The target is an ArsR family transcriptional regulator.

Target sequence: MPLSRAQRPLYEIKANLFKGLAHPFRIRILELLSAAPEVSVASLQQETELEASHLSQHLAVLRRHHLVISERRGSHVYYRLADRRTAELLAVARELLIGILSAENDLLGDAEDLPALPGAPSEPVESPSAEPASTGAGA

Starting binder sequence: MEELLRRFVDEAVRLRLNPEELLEFAIVKIVEYLEQYDDDRYISDEEFKRFYREGSAEYERRMAQ

The predicted pose of the binder on its target:
């Protein structure tokens, strides 16, 4: 049964949350905000080295996805995580990445140390060495 | 953008911002503007620089009065 209302399945809402995260500079901004209770706009610009237009756009995306909030105090505006659980999410993502990278290093180490046994995984995966078809071609 | 520029200048004058604070405040105003829309609105570097230059110039004129 198709959804006939404006309600969306939770997995779509969850996917949209991840769209808010899915940019290297937005991850960096969120990491800066995770490391302190709040960060001024000036500090964010300094730490990211982003042009003002790009910083503005990324902050707007983060605010629209409810990942950050801002508070004006006098002449300065400070940003902070809307919910500290975003910091926990980033920490879990880091642990996941460390695990993935560690497994890759272990596989490479095993292969380098002992090509003596043909018991290594007998199903070599074709390296996906094909360039992305649309790289630089740029349309 | 004309209304955003007016609000930027009006508020900057009310807060008596210095030049370094003007850039930060311009960023804040542009963030608020872009957030109001549920689409993928953007602002180019040139549009941001124009907004900031025009706002700063008007700010200076009003602070000189």
């Amino acid at each position: 049964m198709p959804l006939s209302r404006a309600q969306r399945p939770l997995y779509e809402i969850k996917a949209n949350l991840f769209k808010g995260l899915a940019h290297p500079f937005r991850i960096r901004i969120l990491e800066l905000l995770s490391a302190a209770p709040e960060v001024s706009v000036a500090s964010l610009q300094q730490e990211t080295e982003l042009e003002a237009s790009h910083l503005s756009q990324h902050l707007a995306v983060l605010r629209r996805h409810h990942l950050v909030i801002s508070e004006r105090r006098g002449s300065h505006v400070y940003y902070r995580l809307a919910d500290r659980r975003t910091a926990e999410l980033l920490a879990v993502a880091r642990e996941l990445l460390i695990g993935i990278l560690s497994a890759e290093n272990d596989l490479l180490g095993d292969a380098e140390d002992l090509p003596a046994l043909p018991g290594a995984p007998s199903e070599p995966v074709e390296s996906p060495s094909a360039e992305p078809a649309s790289t630089g071609a740029g349309a | 953008m004309e209304e955003l520029l007016r609000r930027f200048v009006d508020e900057a004058v009310r807060l008596r911002l210095n030049p370094e604070e003007l850039l930060e405040f311009a960023i804040v105003k542009i963030v608020e503007y872009l957030e109001q829309y549920d689409d993928d609105r953007y602002i180019s570097d040139e549009e941001f620089k124009r907004f900031y230059r025009e706002g700063s110039a008007e700010y200076e004129r009003r602070m000189a009065q």

Every structure and outcome here is a computed prediction, with no binding measurement behind it.

The first design makes the changes V31R and D45E. In the starting binder, our initial baseline, Val31 on helix 2 rests against the target's Ser56, Leu59 and Ala60, while Asp45 on helix 3 hydrogen-bonds to target Ser53. Predicted affinity falls sharply, and no reliable binding pose emerges. A long, charged arginine probably fits poorly against that largely nonpolar patch, though the two changes are not separated.

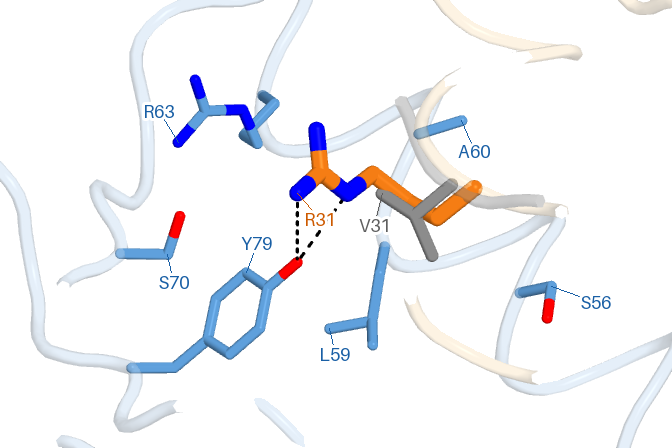
V31R beside target Ser56, Leu59 and Ala60, with the old side chain gray, the new one orange and target residues blue. The close-ups each come from a single predicted structure, whose polar contacts are dashed; only those that persist from model to model count as bonds in the text.

F25D and V28F alter two helix 2 residues that touch target Arg72 and Val77, respectively. This design scores far below the baseline and cannot be placed with confidence. Aspartate may strip away useful nonpolar surface, or phenylalanine may crowd the target's strand.

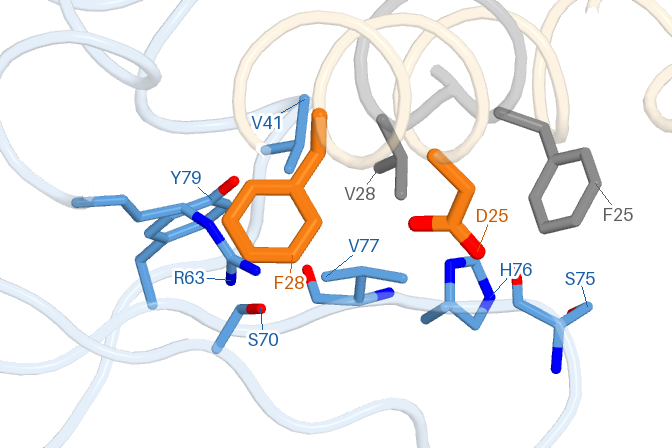
V28F and F25D, overlaid on the baseline pose, near target Val41, His76 and Val77.

Next come V31A, R41Y and D45E. Val31 and Asp45 have the contacts described above, and the binder's loop residue Arg41 only grazes target Gln57. Predicted affinity rises greatly, and all three changes enter the baseline. Ala31 touches just target Ser56, and Tyr41 remains peripheral. Glu45 lies against target Glu51 and Ser53, hydrogen-bonding to both the serine's side chain and its backbone. Its extra reach plausibly outweighs repulsion from Glu51, while the small alanine may let helix 2 settle better.

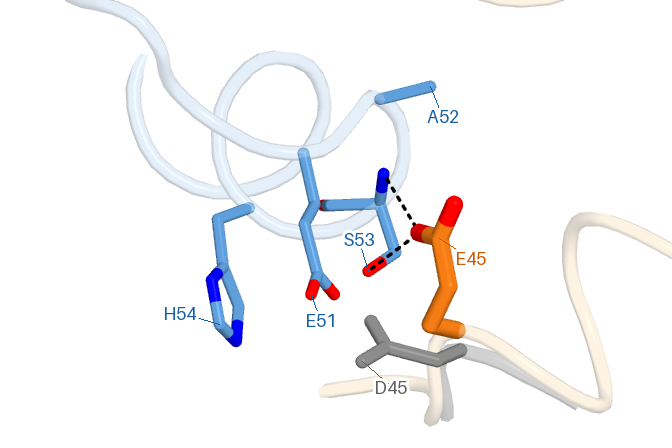
D45E among target Glu51, Ala52, Ser53 and His54.

D39Y and I43Q both lie in the binder's loop before helix 3. Asp39 now forms a salt bridge with target Arg64, hydrogen-bonds to His65 and touches Val61; Ile43 hardly reaches target Ser53. The result scores far below the baseline, with no dependable pose. Losing the aspartate's charge pairing is the likelier cause.

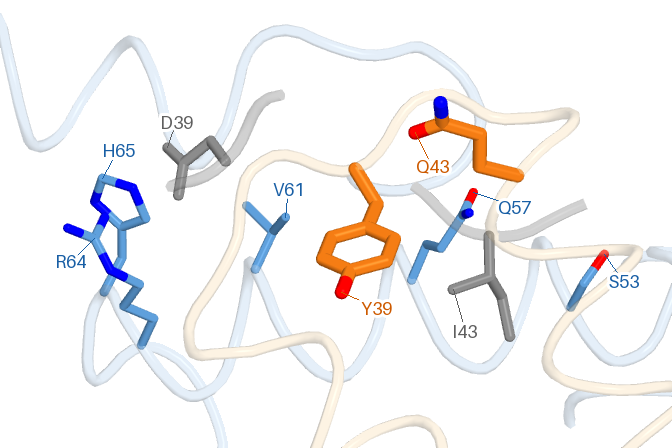
D39Y and I43Q, overlaid on the baseline pose, with target Ser53, Arg64 and His65.

E21F, Y42R and E45D replace a hydrogen-bond partner of target Ser75, a ring lying against target Gln57, and the glutamate at target Ser53. Predicted affinity falls steeply. The binder's position becomes uncertain, so the cause is unclear, although three separate contact points are altered at once.

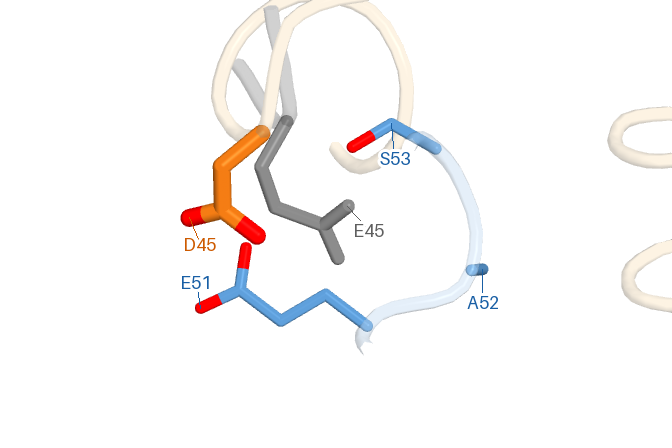
E45D, overlaid on the baseline pose, near target Glu51, Ala52 and Ser53.

Another design combines E35Y, Y37W and S44H. Glu35 forms a salt bridge with target Arg63, the Tyr37 backbone hydrogen-bonds to target Arg64, and Ser44 brushes target Ser53. It scores far below the baseline. Trp37 keeps the backbone bond, and Tyr35 still lies against both arginines but offers them no negative charge. That may explain the fall, together with the loss of the bond from the binder's Glu45 backbone to target Ser53.

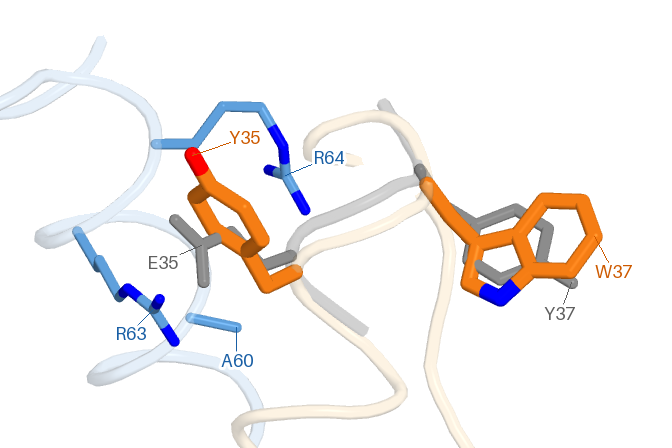
E35Y and Y37W beside target Ala60, Arg63 and Arg64.

I27V, E35A and E45D shorten three side chains. Ile27 sits among target Val41, Ala52, Leu55 and Ser56, and the glutamates engage target Arg63 and Ser53. A large fall in predicted affinity follows. Val27 keeps the same neighbours, but Ala35 cannot form the salt bridge, and Asp45 loses the packing and backbone bonds at Ser53. The two glutamate changes therefore look more costly.

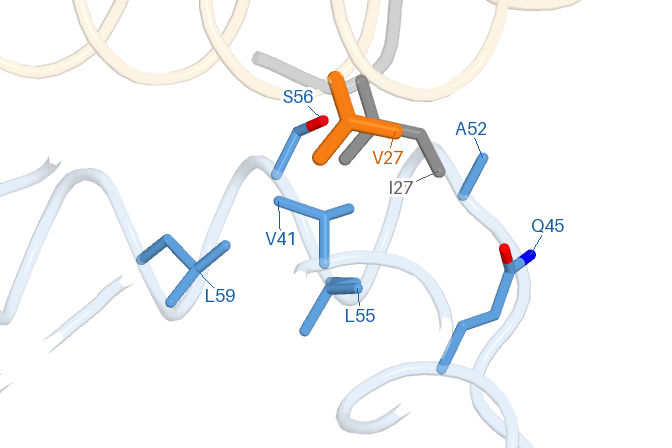
I27V among target Val41, Ala52, Leu55 and Ser56.

E11K reverses the charge of a helix 1 residue paired with target Arg72, and E45D again shortens the partner of target Ser53. The pair scores below the baseline. Lys11 finds no lasting contact, while Asp45 still hydrogen-bonds to Ser53 but lacks the bonds involving backbone atoms. Either loss could contribute; the aspartate shows that preserving charge need not preserve geometry.

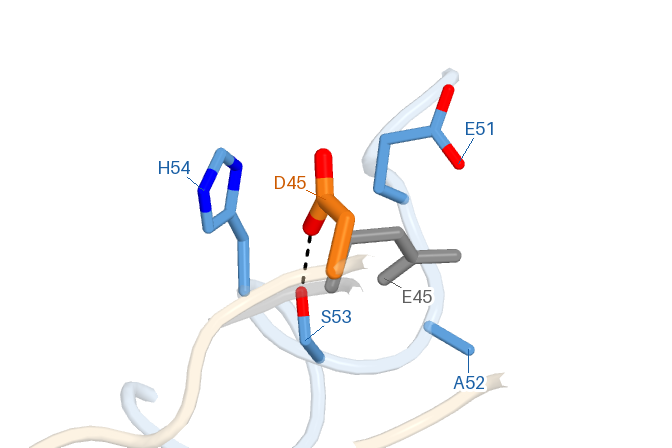
E45D with target Glu51, Ser53 and His54.

E24V, L34Q and E45Y arrive together. Glu24 touches target Val41 and hydrogen-bonds to His76 and the Ala42 backbone, Leu34 covers target Ser56 and Gln57, and Glu45 holds target Ser53. Predicted affinity falls a long way, leaving no trustworthy pose. Valine's side chain cannot hydrogen-bond, and tyrosine is unlikely to reproduce glutamate's geometry, so two polar anchors may be gone.

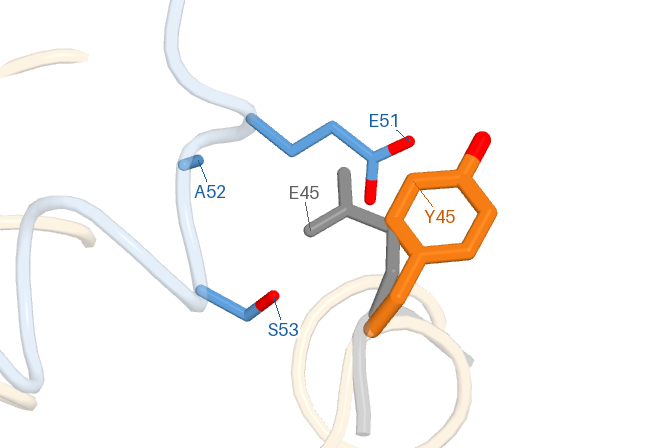
E45Y, overlaid on the baseline pose, beside target Glu51, Ala52 and Ser53.

D39M and Y42W change the loop residues that meet target Arg64 and His65, and target Gln57, respectively. The design scores far below the baseline. Trp42 still rests on Gln57, while Met39 touches target Lys19 and Val61 without the former salt bridge or hydrogen bond. Nonpolar contact seems a poor substitute for an acid here.

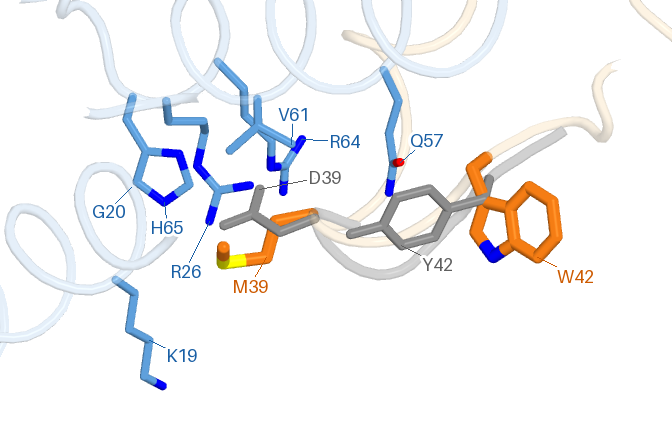
D39M and Y42W near target Lys19, Gln57, Val61, Arg64 and His65.

A31V restores the original valine where alanine touches target Ser56, and Y42R replaces the ring against target Gln57. Predicted affinity falls. Arg42 scarcely reaches Gln57. Val31 regains target Leu59 and Ala60, yet binder Glu24 loses target Ala42 and binder Ile27 loses target Leu55. Extra bulk at one position may thus unseat its neighbours along the helix.

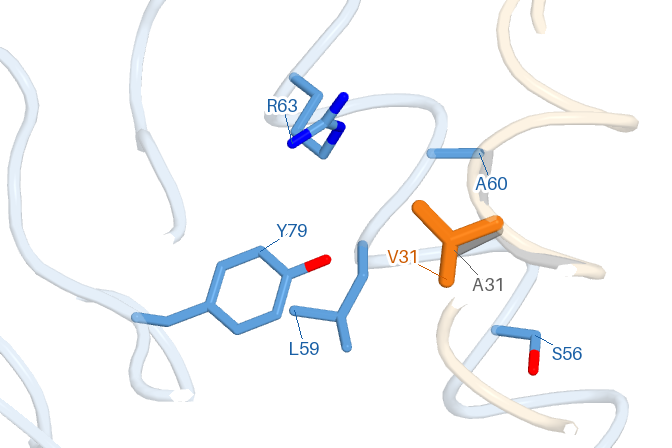
A31V facing target Ser56, Leu59 and Ala60.

The same A31V change is then paired with F48Y, at a helix 3 ring that lies on target Ala52 and Ser53. This combination scores far below the baseline. Tyr48 keeps both partners and Val31 again reaches target Leu59 and Ala60, but binder Glu24 and Ile27 again lose contacts. The repetition suggests that valine disturbs helix 2, though the added hydroxyl at position 48 may carry its own cost.

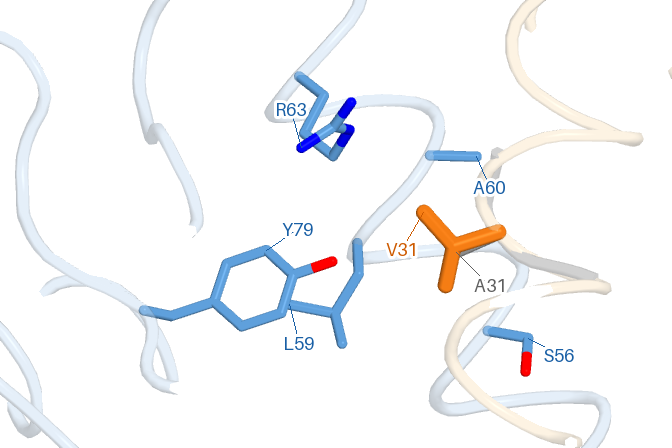
A31V with target Ser56, Leu59, Ala60 and Arg63.

E21D, S44N and E45I alter the binder's hydrogen-bond partner for target Ser75 and two residues beside target Ser53. Predicted affinity falls heavily. Asp21 keeps its bond and Asn44 stays marginal, whereas Ile45 touches target Glu51 and His54 and lets go of Ser53. That loss is the likeliest reason, although binder Glu24 also shifts from target Ala42 to Val77.

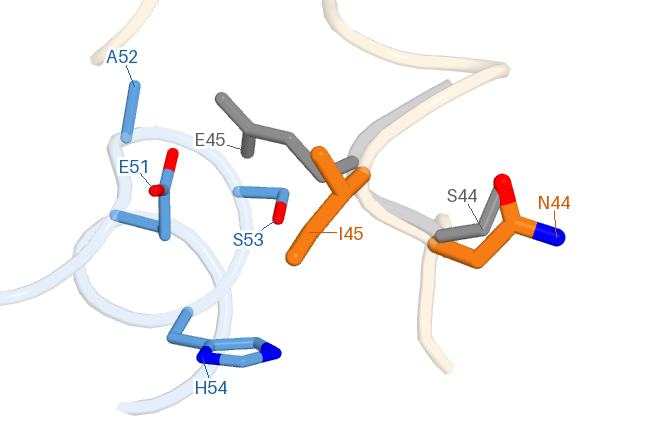
E45I and S44N near target Glu51, Ser53 and His54.

With E35A, Y42F and E45D, the affected contacts are those to target Arg63, Gln57 and Ser53. The design scores far below the baseline. Phe42 preserves the ring contact, Ala35 touches target Ala60 and Arg63 without a salt bridge, and Asp45 retains only side-chain hydrogen bonding to Ser53. Once more, the two glutamates appear to matter most.

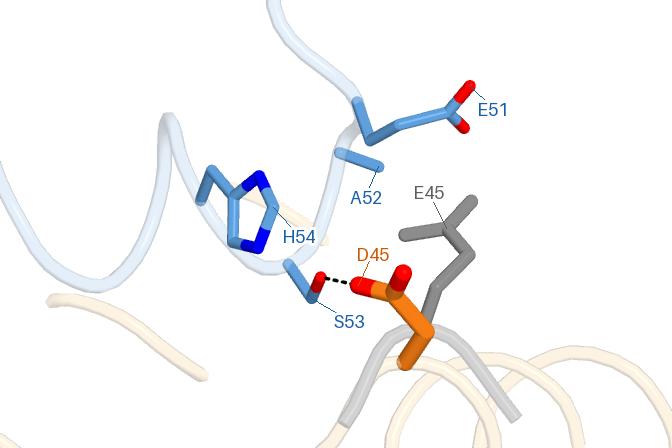
E45D beside target Glu51, Ala52 and Ser53.

L23H and K29F change helix 2, where Leu23 skims target Gln45 and Lys29 has no consistent partner. Predicted affinity rises, and both changes are carried forward. His23 only brushes target Gln45 and Ala52, and Phe29 makes no stable contact in this model. Elsewhere, binder Phe25 gains packing against target Ser75, His76 and Val77, while binder Glu24 loses hydrogen bonds. The contacts give no clear explanation, though removing a positive charge near target Arg72 might help.

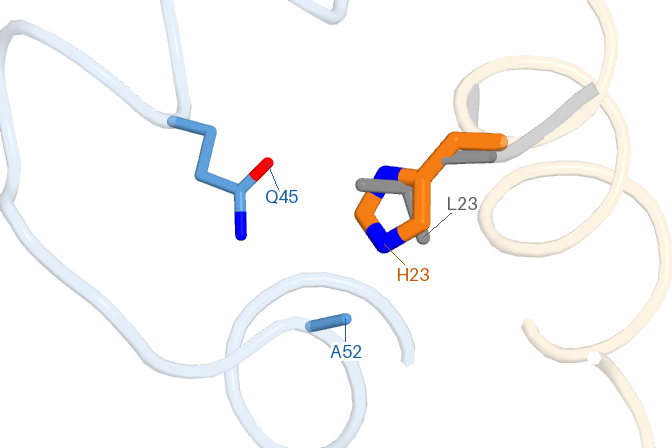
L23H near target Gln45 and Ala52.

F25M replaces that ring against target Ser75, His76 and Val77, and Y52L changes a helix 3 residue with no persistent target contact. The design scores above the baseline and takes its place. Met25 touches only Val77, and Leu52 stays off the interface. A flexible methionine may fit the strand more comfortably, but the contacts alone do not account for the gain.

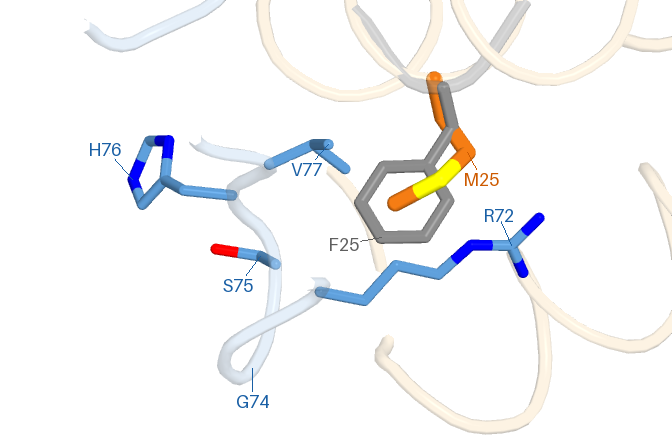
F25M beside target Ser75, His76 and Val77.

A31L enlarges the alanine at target Ser56, and E45T shortens the glutamate that now bonds to target Ser53 and the Ala52 backbone. Predicted affinity falls sharply. Leu31 adds contact with target Leu59, and Thr45 hydrogen-bonds to target Glu51 and Ser53 but loses the backbone bonds. Both crowding at position 31 and reduced reach at position 45 would fit the earlier designs.

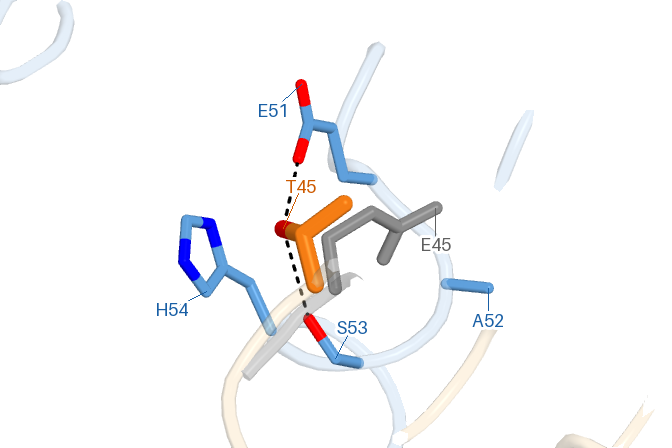
E45T among target Glu51, Ala52, Ser53 and His54.

D38W, D39Y and E45Y exchange three acids for aromatics. Asp38 is at the fringe of target Arg64, Asp39 engages target Gln57, Val61, Arg64 and His65, and Glu45 grips target Ala52 and Ser53. This design scores far below the baseline and has no convincing pose, probably because the polar anchors at positions 39 and 45 disappear together.

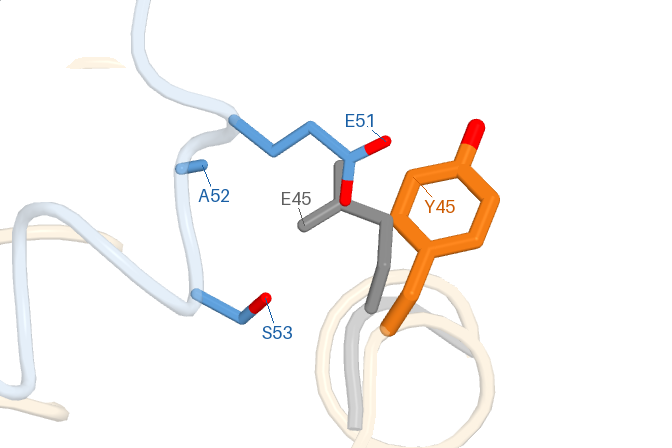
E45Y, overlaid on the baseline pose, near target Glu51, Ala52 and Ser53.

The best design carries L23H, F25M, K29F, V31A, R41Y, D45E and Y52L. It scores far above the start and has a confidently predicted interface, in which His23 now hydrogen-bonds to target Gln45 and Phe29 rests against target Arg72.

Final binder sequence: MEELLRRFVDEAVRLRLNPEELHEMAIVFIAEYLEQYDDDYYISEEEFKRFLREGSAEYERRMAQ

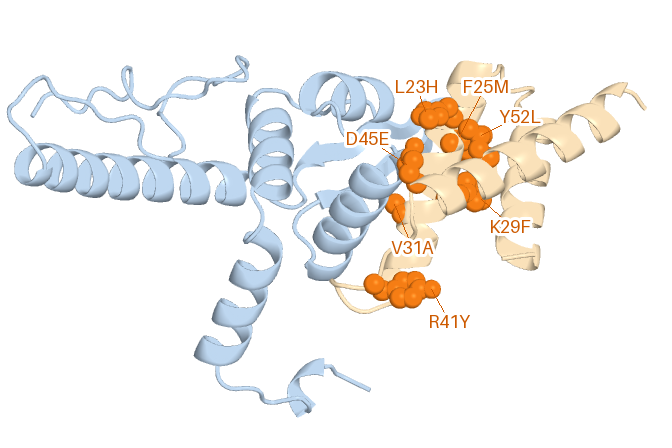
The whole final complex, with the target pale blue, the binder pale orange and side chains that differ from the start as orange spheres.

The predictions favor a binder that lays a mostly nonpolar face of helix 2 against this target: Ile27 at target Val41 and Leu55, Met25 and Val28 at target Val77, and Ile30, Ala31 and Leu34 around target Ser56. Position 31 appears to need a small side chain. Aromatic rings at binder positions 42 and 48 add packing at target Gln57 and at Ala52 and Ser53.

Around that face, the predictions favor acids. Binder Glu11 and Glu32 pair with target Arg72, Glu35 with target Arg63, and Asp39 with target Arg64, while Glu21 and Glu24 hydrogen-bond to target Ser75 and His76. Position 45 seems to need glutamate's length to reach the backbone around target Ser53. Since every design makes several changes, each preference is an inference. The patterns to avoid are enlarging position 31, replacing Glu45 even with aspartate, and trading the salt bridges at positions 35 and 39 for uncharged packing.